The target was a TerB family tellurite resistance protein from Bacteroidales.

Target sequence: MDALVKSQFLCLYCMVLADGIIDALEMEKLYKIGTEQYGLTQAEITSAVRDAGTSFIFPESLPDKIRLLMNLAEIALADNDIDPTEKALMRKYIIKMGFLESNADGISDFIFSAVQNHLTLEQVLNSISNN

Starting binder sequence: QETEVEFEFPDSDLIEAFERTTRRMIEKLVPPSEKARFRALEEVYLEEFNDAKRQGKSDEDLLKIIFRFHGILLSSASSFREFLSR

In silico complex, binder last:
Amino acid sequence: MDALVKSQFLCLYCMVLADGIIDALEMEKLYKIGTEQYGLTQAEITSAVRDAGTSFIFPESLPDKIRLLMNLAEIALADNDIDPTEKALMRKYIIKMGFLESNADGISDFIFSAVQNHLTLEQVLNSISNN
Amino acid sequence: QETEVEFEFPDSDLIEAFERTTRRMIEKLVPPSEKARFRALEEVYLEEFNDAKRQGKSDEDLLKIIFRFHGILLSSASSFREFLSR
Repeated sequence: MDALVKSQFLCLYCMVLADGIIDALEMEKLYKIGTEQYGLTQAEITSAVRDAGTSFIFPESLPDKIRLLMNLAEIALADNDIDPTEKALMRKYIIKMGFLESNADGISDFIFSAVQNHLTLEQVLNSISNN
Repeated sequence: QETEVEFEFPDSDLIEAFERTTRRMIEKLVPPSEKARFRALEEVYLEEFNDAKRQGKSDEDLLKIIFRFHGILLSSASSFREFLSR
């Protein structure tokens, strides 16, 4: 499994765990993203978690960063309720991806809103590049 | 003057949250008939985790221990497979 793919999937898994409760809807969304976007089998997903590396590698391009942030938001919104621990983790990911801390809350709100309104990645990227 | 804030990921707050989640996974995901077996596996995991903490291992090393146990639970627990079945 590619290290960047594994790292992105593990970031999503951390979002599932963030509120201290394993939620069936969040786990279902996690596996759907893993299979549909990353081409992973259930066995590969389990292996990625079991054999987790020590390094979290984050995407470098803006489109790949936004894709990961939107996937994180989809997991957090799986039950239509954003827990404070999930919002805090989103903020941490935004900062770790290299965005300025002063922009982190605004970026978070934008991404959550985009996912709530069912925007595609392309629509979000077009909005950013036109502004 | 604004400066870039540096922090580690994972951090100790996340490790604590994930450890709490781990303690609940057996209760939620494992059927009653298998709970004794998975409790024994959890005891081995907790010994490894606590030993690593006493040795001063990093949060990254602690996360490895947590996620290794999660992989065992995910591959073995029958009720977890039910979440994924259709």

Nothing here was measured in a lab: the structures and the outcomes alike were computed predictions.

The first round changed the binder's histidine 70 to glutamine, leucine 74 to phenylalanine and serine 78 to aspartate. In helix 3, His70 had hydrogen-bonded to target Tyr13 and touched target Leu17, while Leu74 lay against target Val49. Ser78, in a loop, had no steady partner. Predicted affinity fell sharply, and the starting sequence remained the working design. The mutant could not be placed reliably, leaving no contacts to explain the loss.

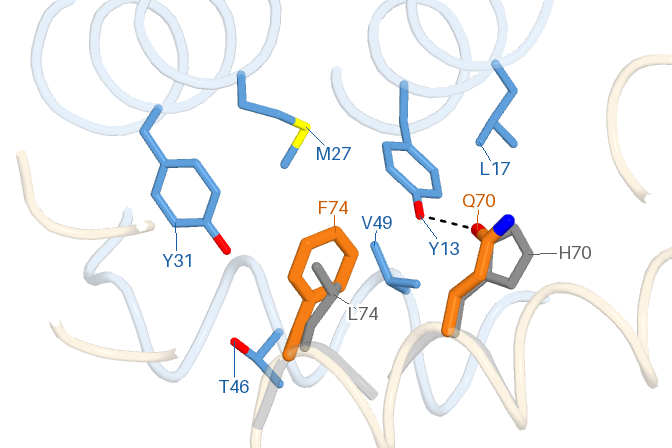
Leucine 74 to phenylalanine and histidine 70 to glutamine near target Tyr13, Leu17 and Val49, with old side chains gray, new ones orange and target residues blue. Throughout, dashed lines are the polar contacts of just the one model drawn; some don't hold up in repeat predictions, and the text doesn't count them.

Round two changed isoleucine 72 to glutamate in helix 3 and alanine 77 to arginine in the following loop. Ile72 had grazed target Arg50, and Ala77 had no regular contact. Predicted binding was stronger, and both mutations were kept. Glu72 brushed target Arg50, and Arg77 just reached target Gln42. A better charge match may have helped, as may new contacts from binder Phe7 to target Phe56 and Phe58.

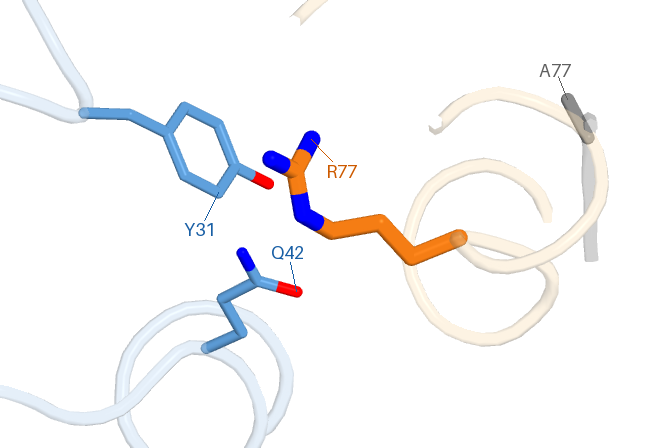
Alanine 77 to arginine near target Tyr31 and Gln42, with the old binder overlaid on the new pose.

Next came phenylalanine 9 to tyrosine and phenylalanine 67 to tyrosine. Loop residue Phe9 had rested on target Cys14, Thr54 and Phe56, and Phe67, in helix 3, on target Tyr13, Leu17 and Ala52. The pair was predicted to weaken binding greatly and was dropped. No dependable pose emerged, but one or both largely nonpolar sites may have been unable to accommodate a hydroxyl.

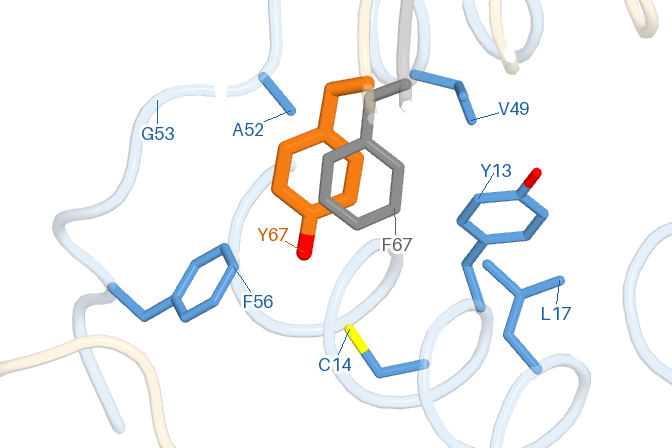
Phenylalanine 67 to tyrosine among target Tyr13, Leu17, Val49 and Ala52.

Round four changed phenylalanine 7 to tryptophan, leucine 63 to glutamine and arginine 77 to glutamine. Loop residue Phe7 had touched target Phe56, Phe58, Tyr93 and Lys96, Leu63 in helix 3 had met target Thr54, and Arg77 had skimmed target Gln42. Predicted affinity fell, so the working design stood. Gln63 kept its partner and Gln77 had none. The pose shifted, with Trp7 taking over target Cys14, Thr54 and Phe56 from binder Phe9, perhaps a poor exchange.

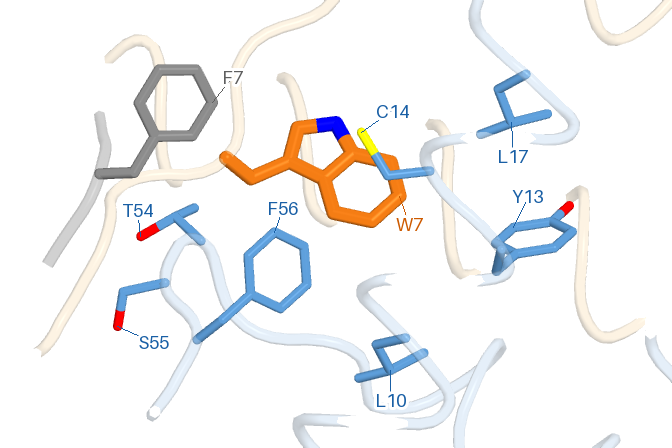
Phenylalanine 7 to tryptophan, overlaid near target Cys14, Leu17, Thr54 and Phe56.

Round five returned to histidine 70 to glutamine and leucine 74 to phenylalanine. His70 had engaged target Tyr13 and Leu17, and Leu74 target Thr46 and Val49. Predicted binding was far weaker, and neither was kept. The complex was again too uncertain to read, so the first round's collapse could happen without Asp78.

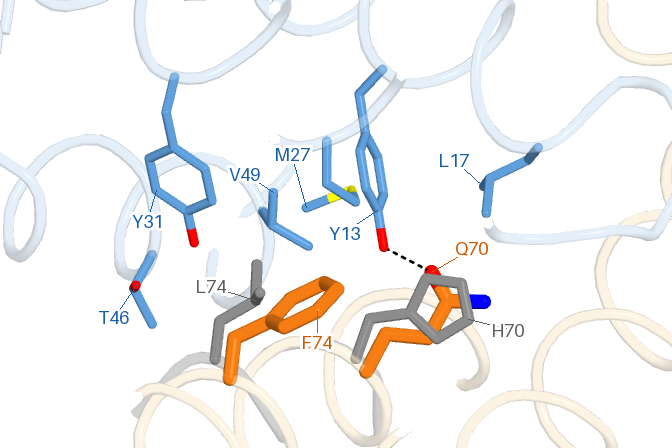
Leucine 74 to phenylalanine and histidine 70 to glutamine beside target Tyr13, Thr46 and Val49.

In round six, the binder's opening loop received threonine 3 to valine and glutamate 6 to aspartate. Thr3 had lacked a stable partner, while Glu6 had hydrogen-bonded to target Ser55. Predicted affinity rose, and both entered the working design. Val3 now lay against target Glu60, Asp6 grazed target Lys96, and binder Phe67 regained target Cys14. The loop may have settled more comfortably, though neither mutation could be credited alone.

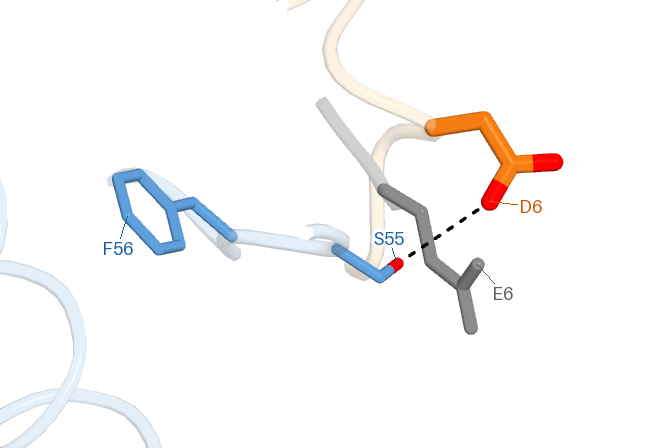
Glutamate 6 to aspartate near target Ser55 and Phe56.

Round seven paired valine 5 to isoleucine with lysine 28 to leucine. Val5 had lightly touched target Phe56 and Ile57, and Lys28, in helix 1, had leaned on target Ile22. This was predicted to diminish binding greatly and was discarded. Ile5 moved to target Lys96 and Leu28 stayed on target Ile22. Helix 1 may have loosened, since its Phe18 left target Ala18 and its Thr21 lost a hydrogen bond to the target backbone.

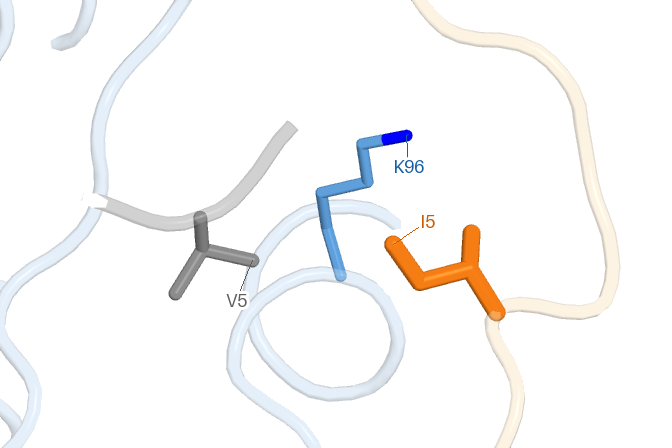
Valine 5 to isoleucine, overlaid beside target Lys96.

Round eight tried phenylalanine 7 to aspartate and leucine 14 to phenylalanine. Phe7 had sat among target Phe56, Phe58, Tyr93 and Lys96, and Leu14, in helix 1, on target Leu89. Predicted affinity fell steeply, leaving the working design unchanged. Asp7 touched target Ile95 close to target Glu101, while Phe14 spread across target Thr85, Ala88, Leu89 and Lys92. Repulsion between the two acids was one plausible cause, and extra bulk at position 14 another.

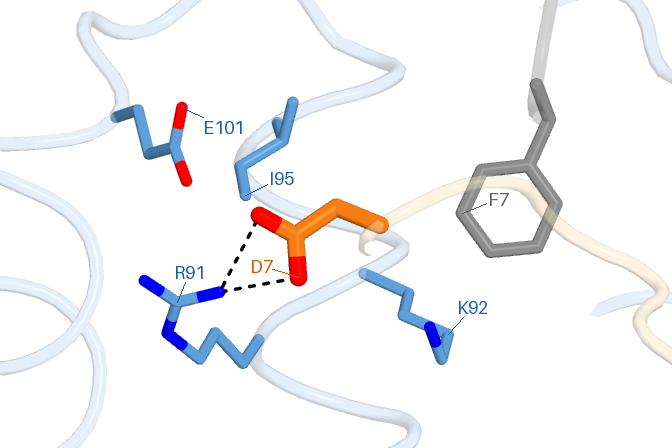
Phenylalanine 7 to aspartate, overlaid near target Ile95 and Glu101.

Round nine combined phenylalanine 7 to glutamine, methionine 25 to tyrosine and phenylalanine 80 to threonine. Phe7 had occupied the same aromatic patch, Met25 in helix 1 had touched target Ile22, and loop residue Phe80 had met target Tyr31 and Gln42. The trio was predicted to strengthen binding and was carried forward. Tyr25 stayed on target Ile22, while Gln7 and Thr80 made no lasting contact. The benefit may have been indirect: binder Phe9, Leu29 and Phe83 gained target Lys96, Ala24 and Glu28, respectively.

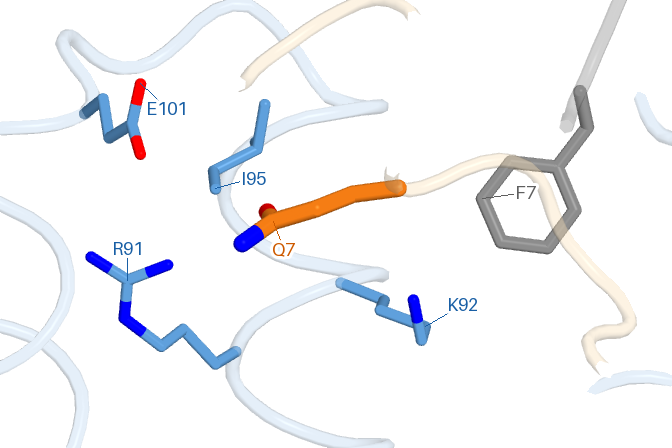
Phenylalanine 7 to glutamine, overlaid near target Lys92, Ile95 and Glu101.

Round ten brought together valine 5 to isoleucine and leucine 74 to phenylalanine. Val5 by then had no steady partner, whereas Leu74 still met target Thr46 and Val49. Predicted binding was much weaker, and the pair was set aside. As in both earlier rounds with Phe74, no reliable pose appeared. The ring was probably too bulky, although it was never tested alone.

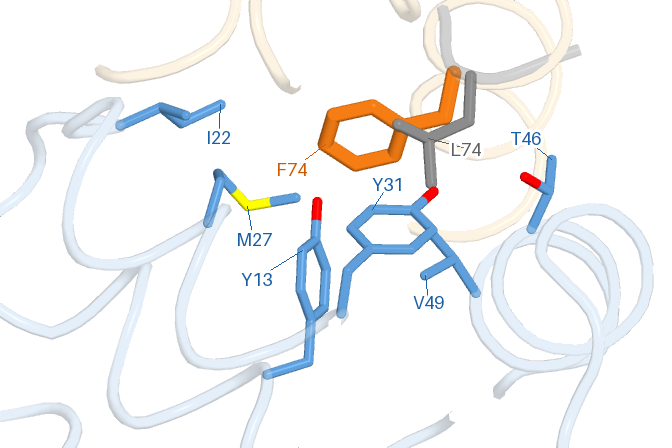
Leucine 74 to phenylalanine among target Met27, Tyr31, Thr46 and Val49.

Round eleven changed glutamate 60 to alanine and serine 78 to aspartate. Glu60, in helix 3, had just reached target Thr54, and Ser78 had no consistent contact. Predicted affinity was essentially unchanged, and the working design stayed. Ala60 settled against target Thr54 and Asp78 remained free, suggesting that both positions were peripheral.

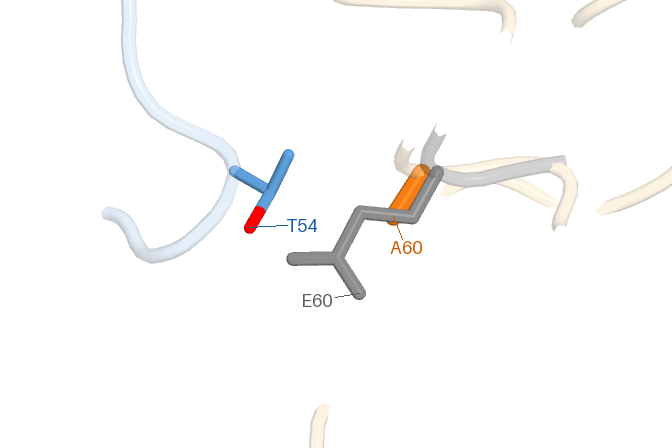
Glutamate 60 to alanine beside target Thr54.

The mutations in round twelve were phenylalanine 18 to glutamate and phenylalanine 67 to leucine. From helix 1, Phe18 had covered target Cys14, Leu17 and Ala18, while Phe67 had nestled among target Leu10, Tyr13, Cys14, Val49 and Ala52. Predicted affinity fell heavily, and both were rejected. The binder had no trustworthy placement, but putting a charge on this greasy surface while shrinking a neighboring anchor was probably costly.

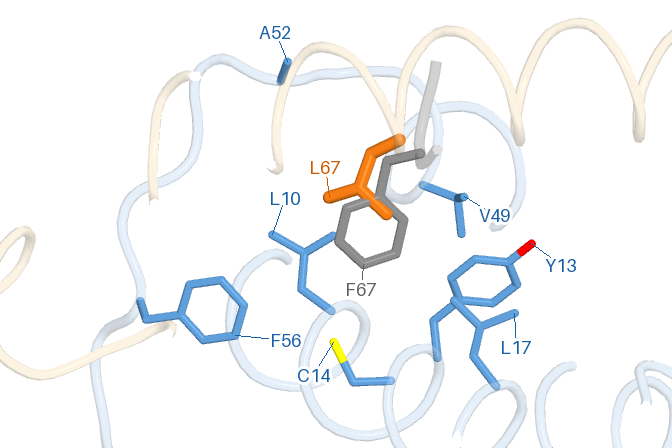
Phenylalanine 67 to leucine among target Leu10, Tyr13, Cys14, Val49 and Ala52.

Round thirteen tested lysine 28 to tryptophan with glutamate 82 to glutamine. Lys28 had touched target Ile22, and Glu82, in the closing loop, target Gln42. The combination was predicted to weaken binding severely and was not kept. Trp28 extended over target Gly20, Ile21 and Ile22, while Gln82 lost its partner. Either that loss or crowding of the target's loop could have been responsible.

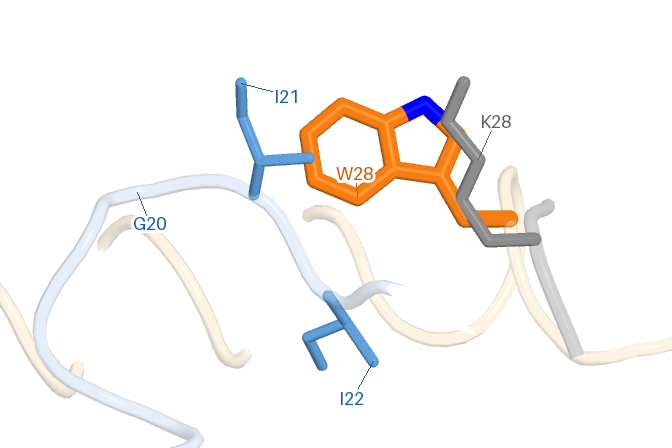
Lysine 28 to tryptophan beside target Gly20, Ile21 and Ile22.

In round fourteen, phenylalanine 67 to leucine came with glutamate 72 to serine. Phe67 had filled the pocket described in round twelve, and Glu72 no longer had a steady partner. Predicted binding was weaker, so the working design held. Leu67 reached only target Ala52, Ser72 stayed free, and binder Phe83 lost target Glu28 and Tyr31. Leucine seemed too small for the pocket, and the larger drop in round twelve suggested an added cost from Glu18.

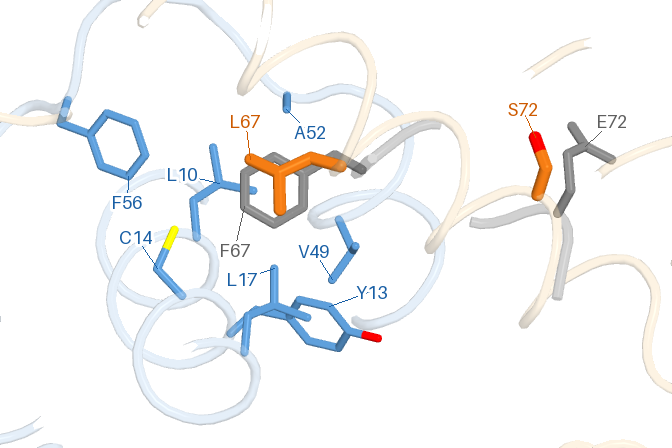
Phenylalanine 67 to leucine and glutamate 72 to serine, with target Tyr13, Val49 and Ala52.

Round fifteen changed leucine 29 to tryptophan and leucine 74 to isoleucine. Leu29, in helix 1, had lain along target Ile22, Asp23 and Ala24, and Leu74 against target Thr46 and Val49. Predicted affinity fell a long way, and neither was adopted. Ile74 kept both partners, but Trp29 moved to target Ile21, and binder Lys28 and Phe83 lost contacts. That hinted at disruption by tryptophan, without clearing isoleucine.

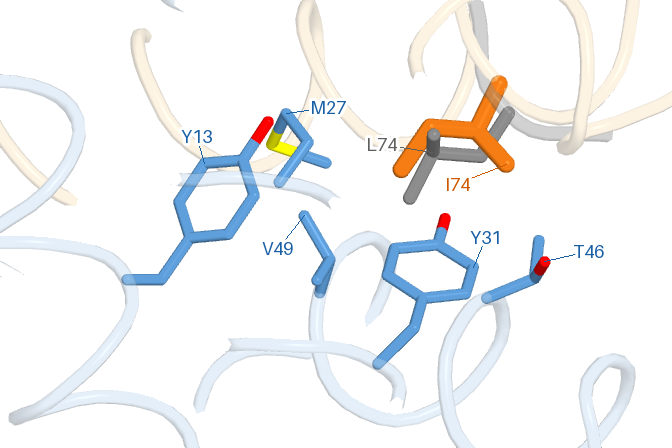
Leucine 74 to isoleucine near target Tyr31, Thr46 and Val49.

Round sixteen tried glutamate 4 to glycine and arginine 20 to glutamate. Glu4, in the opening loop, had no regular partner, and Arg20, in helix 1, had brushed target Gly20. The pair was predicted to diminish binding and was left out. Neither new residue made steady contact, and binder Phe83 lost target Met27 and Tyr31, a distant effect that the local contacts did not explain.

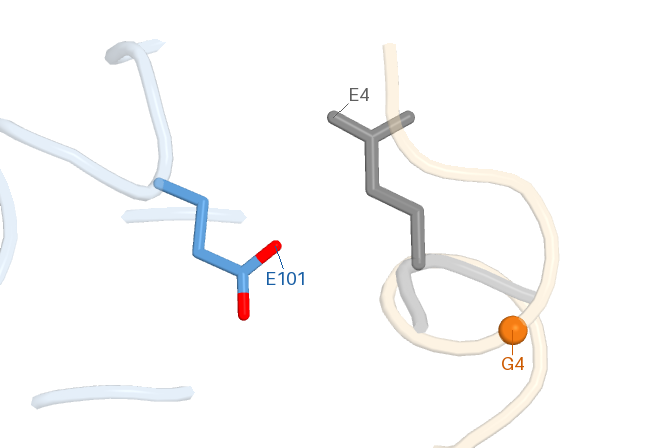
Glutamate 4 to glycine, shown with target Glu101.

The best design overall was the one from round nine, which carried the mutations of rounds two, six and nine. Its predicted binding was far stronger than that of the starting binder, and its interface was modelled with confidence.

Final binder sequence: QEVEVDQEFPDSDLIEAFERTTRRYIEKLVPPSEKARFRALEEVYLEEFNDAKRQGKSDEDLLKIIFRFHGELLSSRSSTREFLSR

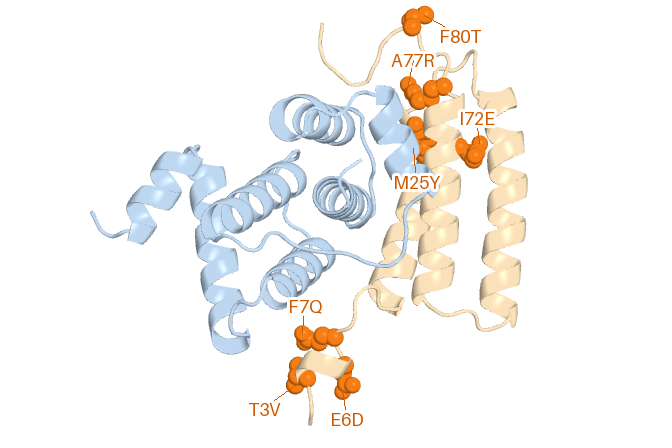
The whole final complex, with the target pale blue, the binder pale orange and side chains that differ from the start as orange spheres.

The predictions favored a closely fitted hydrophobic core: binder Phe18 on target Cys14, Leu17 and Ala18, binder Phe67 between the target helices bearing Tyr13 and Val49, and binder Leu74 on target Thr46 and Val49. Polar side chains framed it, with binder His70 hydrogen-bonding to target Tyr13, binder Thr21 and Arg24 to the backbone around target Gly20, and binder Asp11 forming a salt bridge with target Lys92. Further out, the favored design set its nonpolar Phe9 and Leu14 against target Leu89, its Tyr25, Lys28 and Leu29 around target Ile22, and its Phe83 and Leu84 on target Tyr31.

Because mutations always came in groups, the cautions were inferences. The predictions disfavored phenylalanine at binder position 74, leucine or tyrosine at 67, an acid at 18, and tryptophan at 28 or 29. Position 7 accepted a neutral glutamine that made no steady contact, whereas designs with tryptophan or aspartate there lost predicted affinity. Overall, the predictions favored preserving the core's shape and adjusting its edges.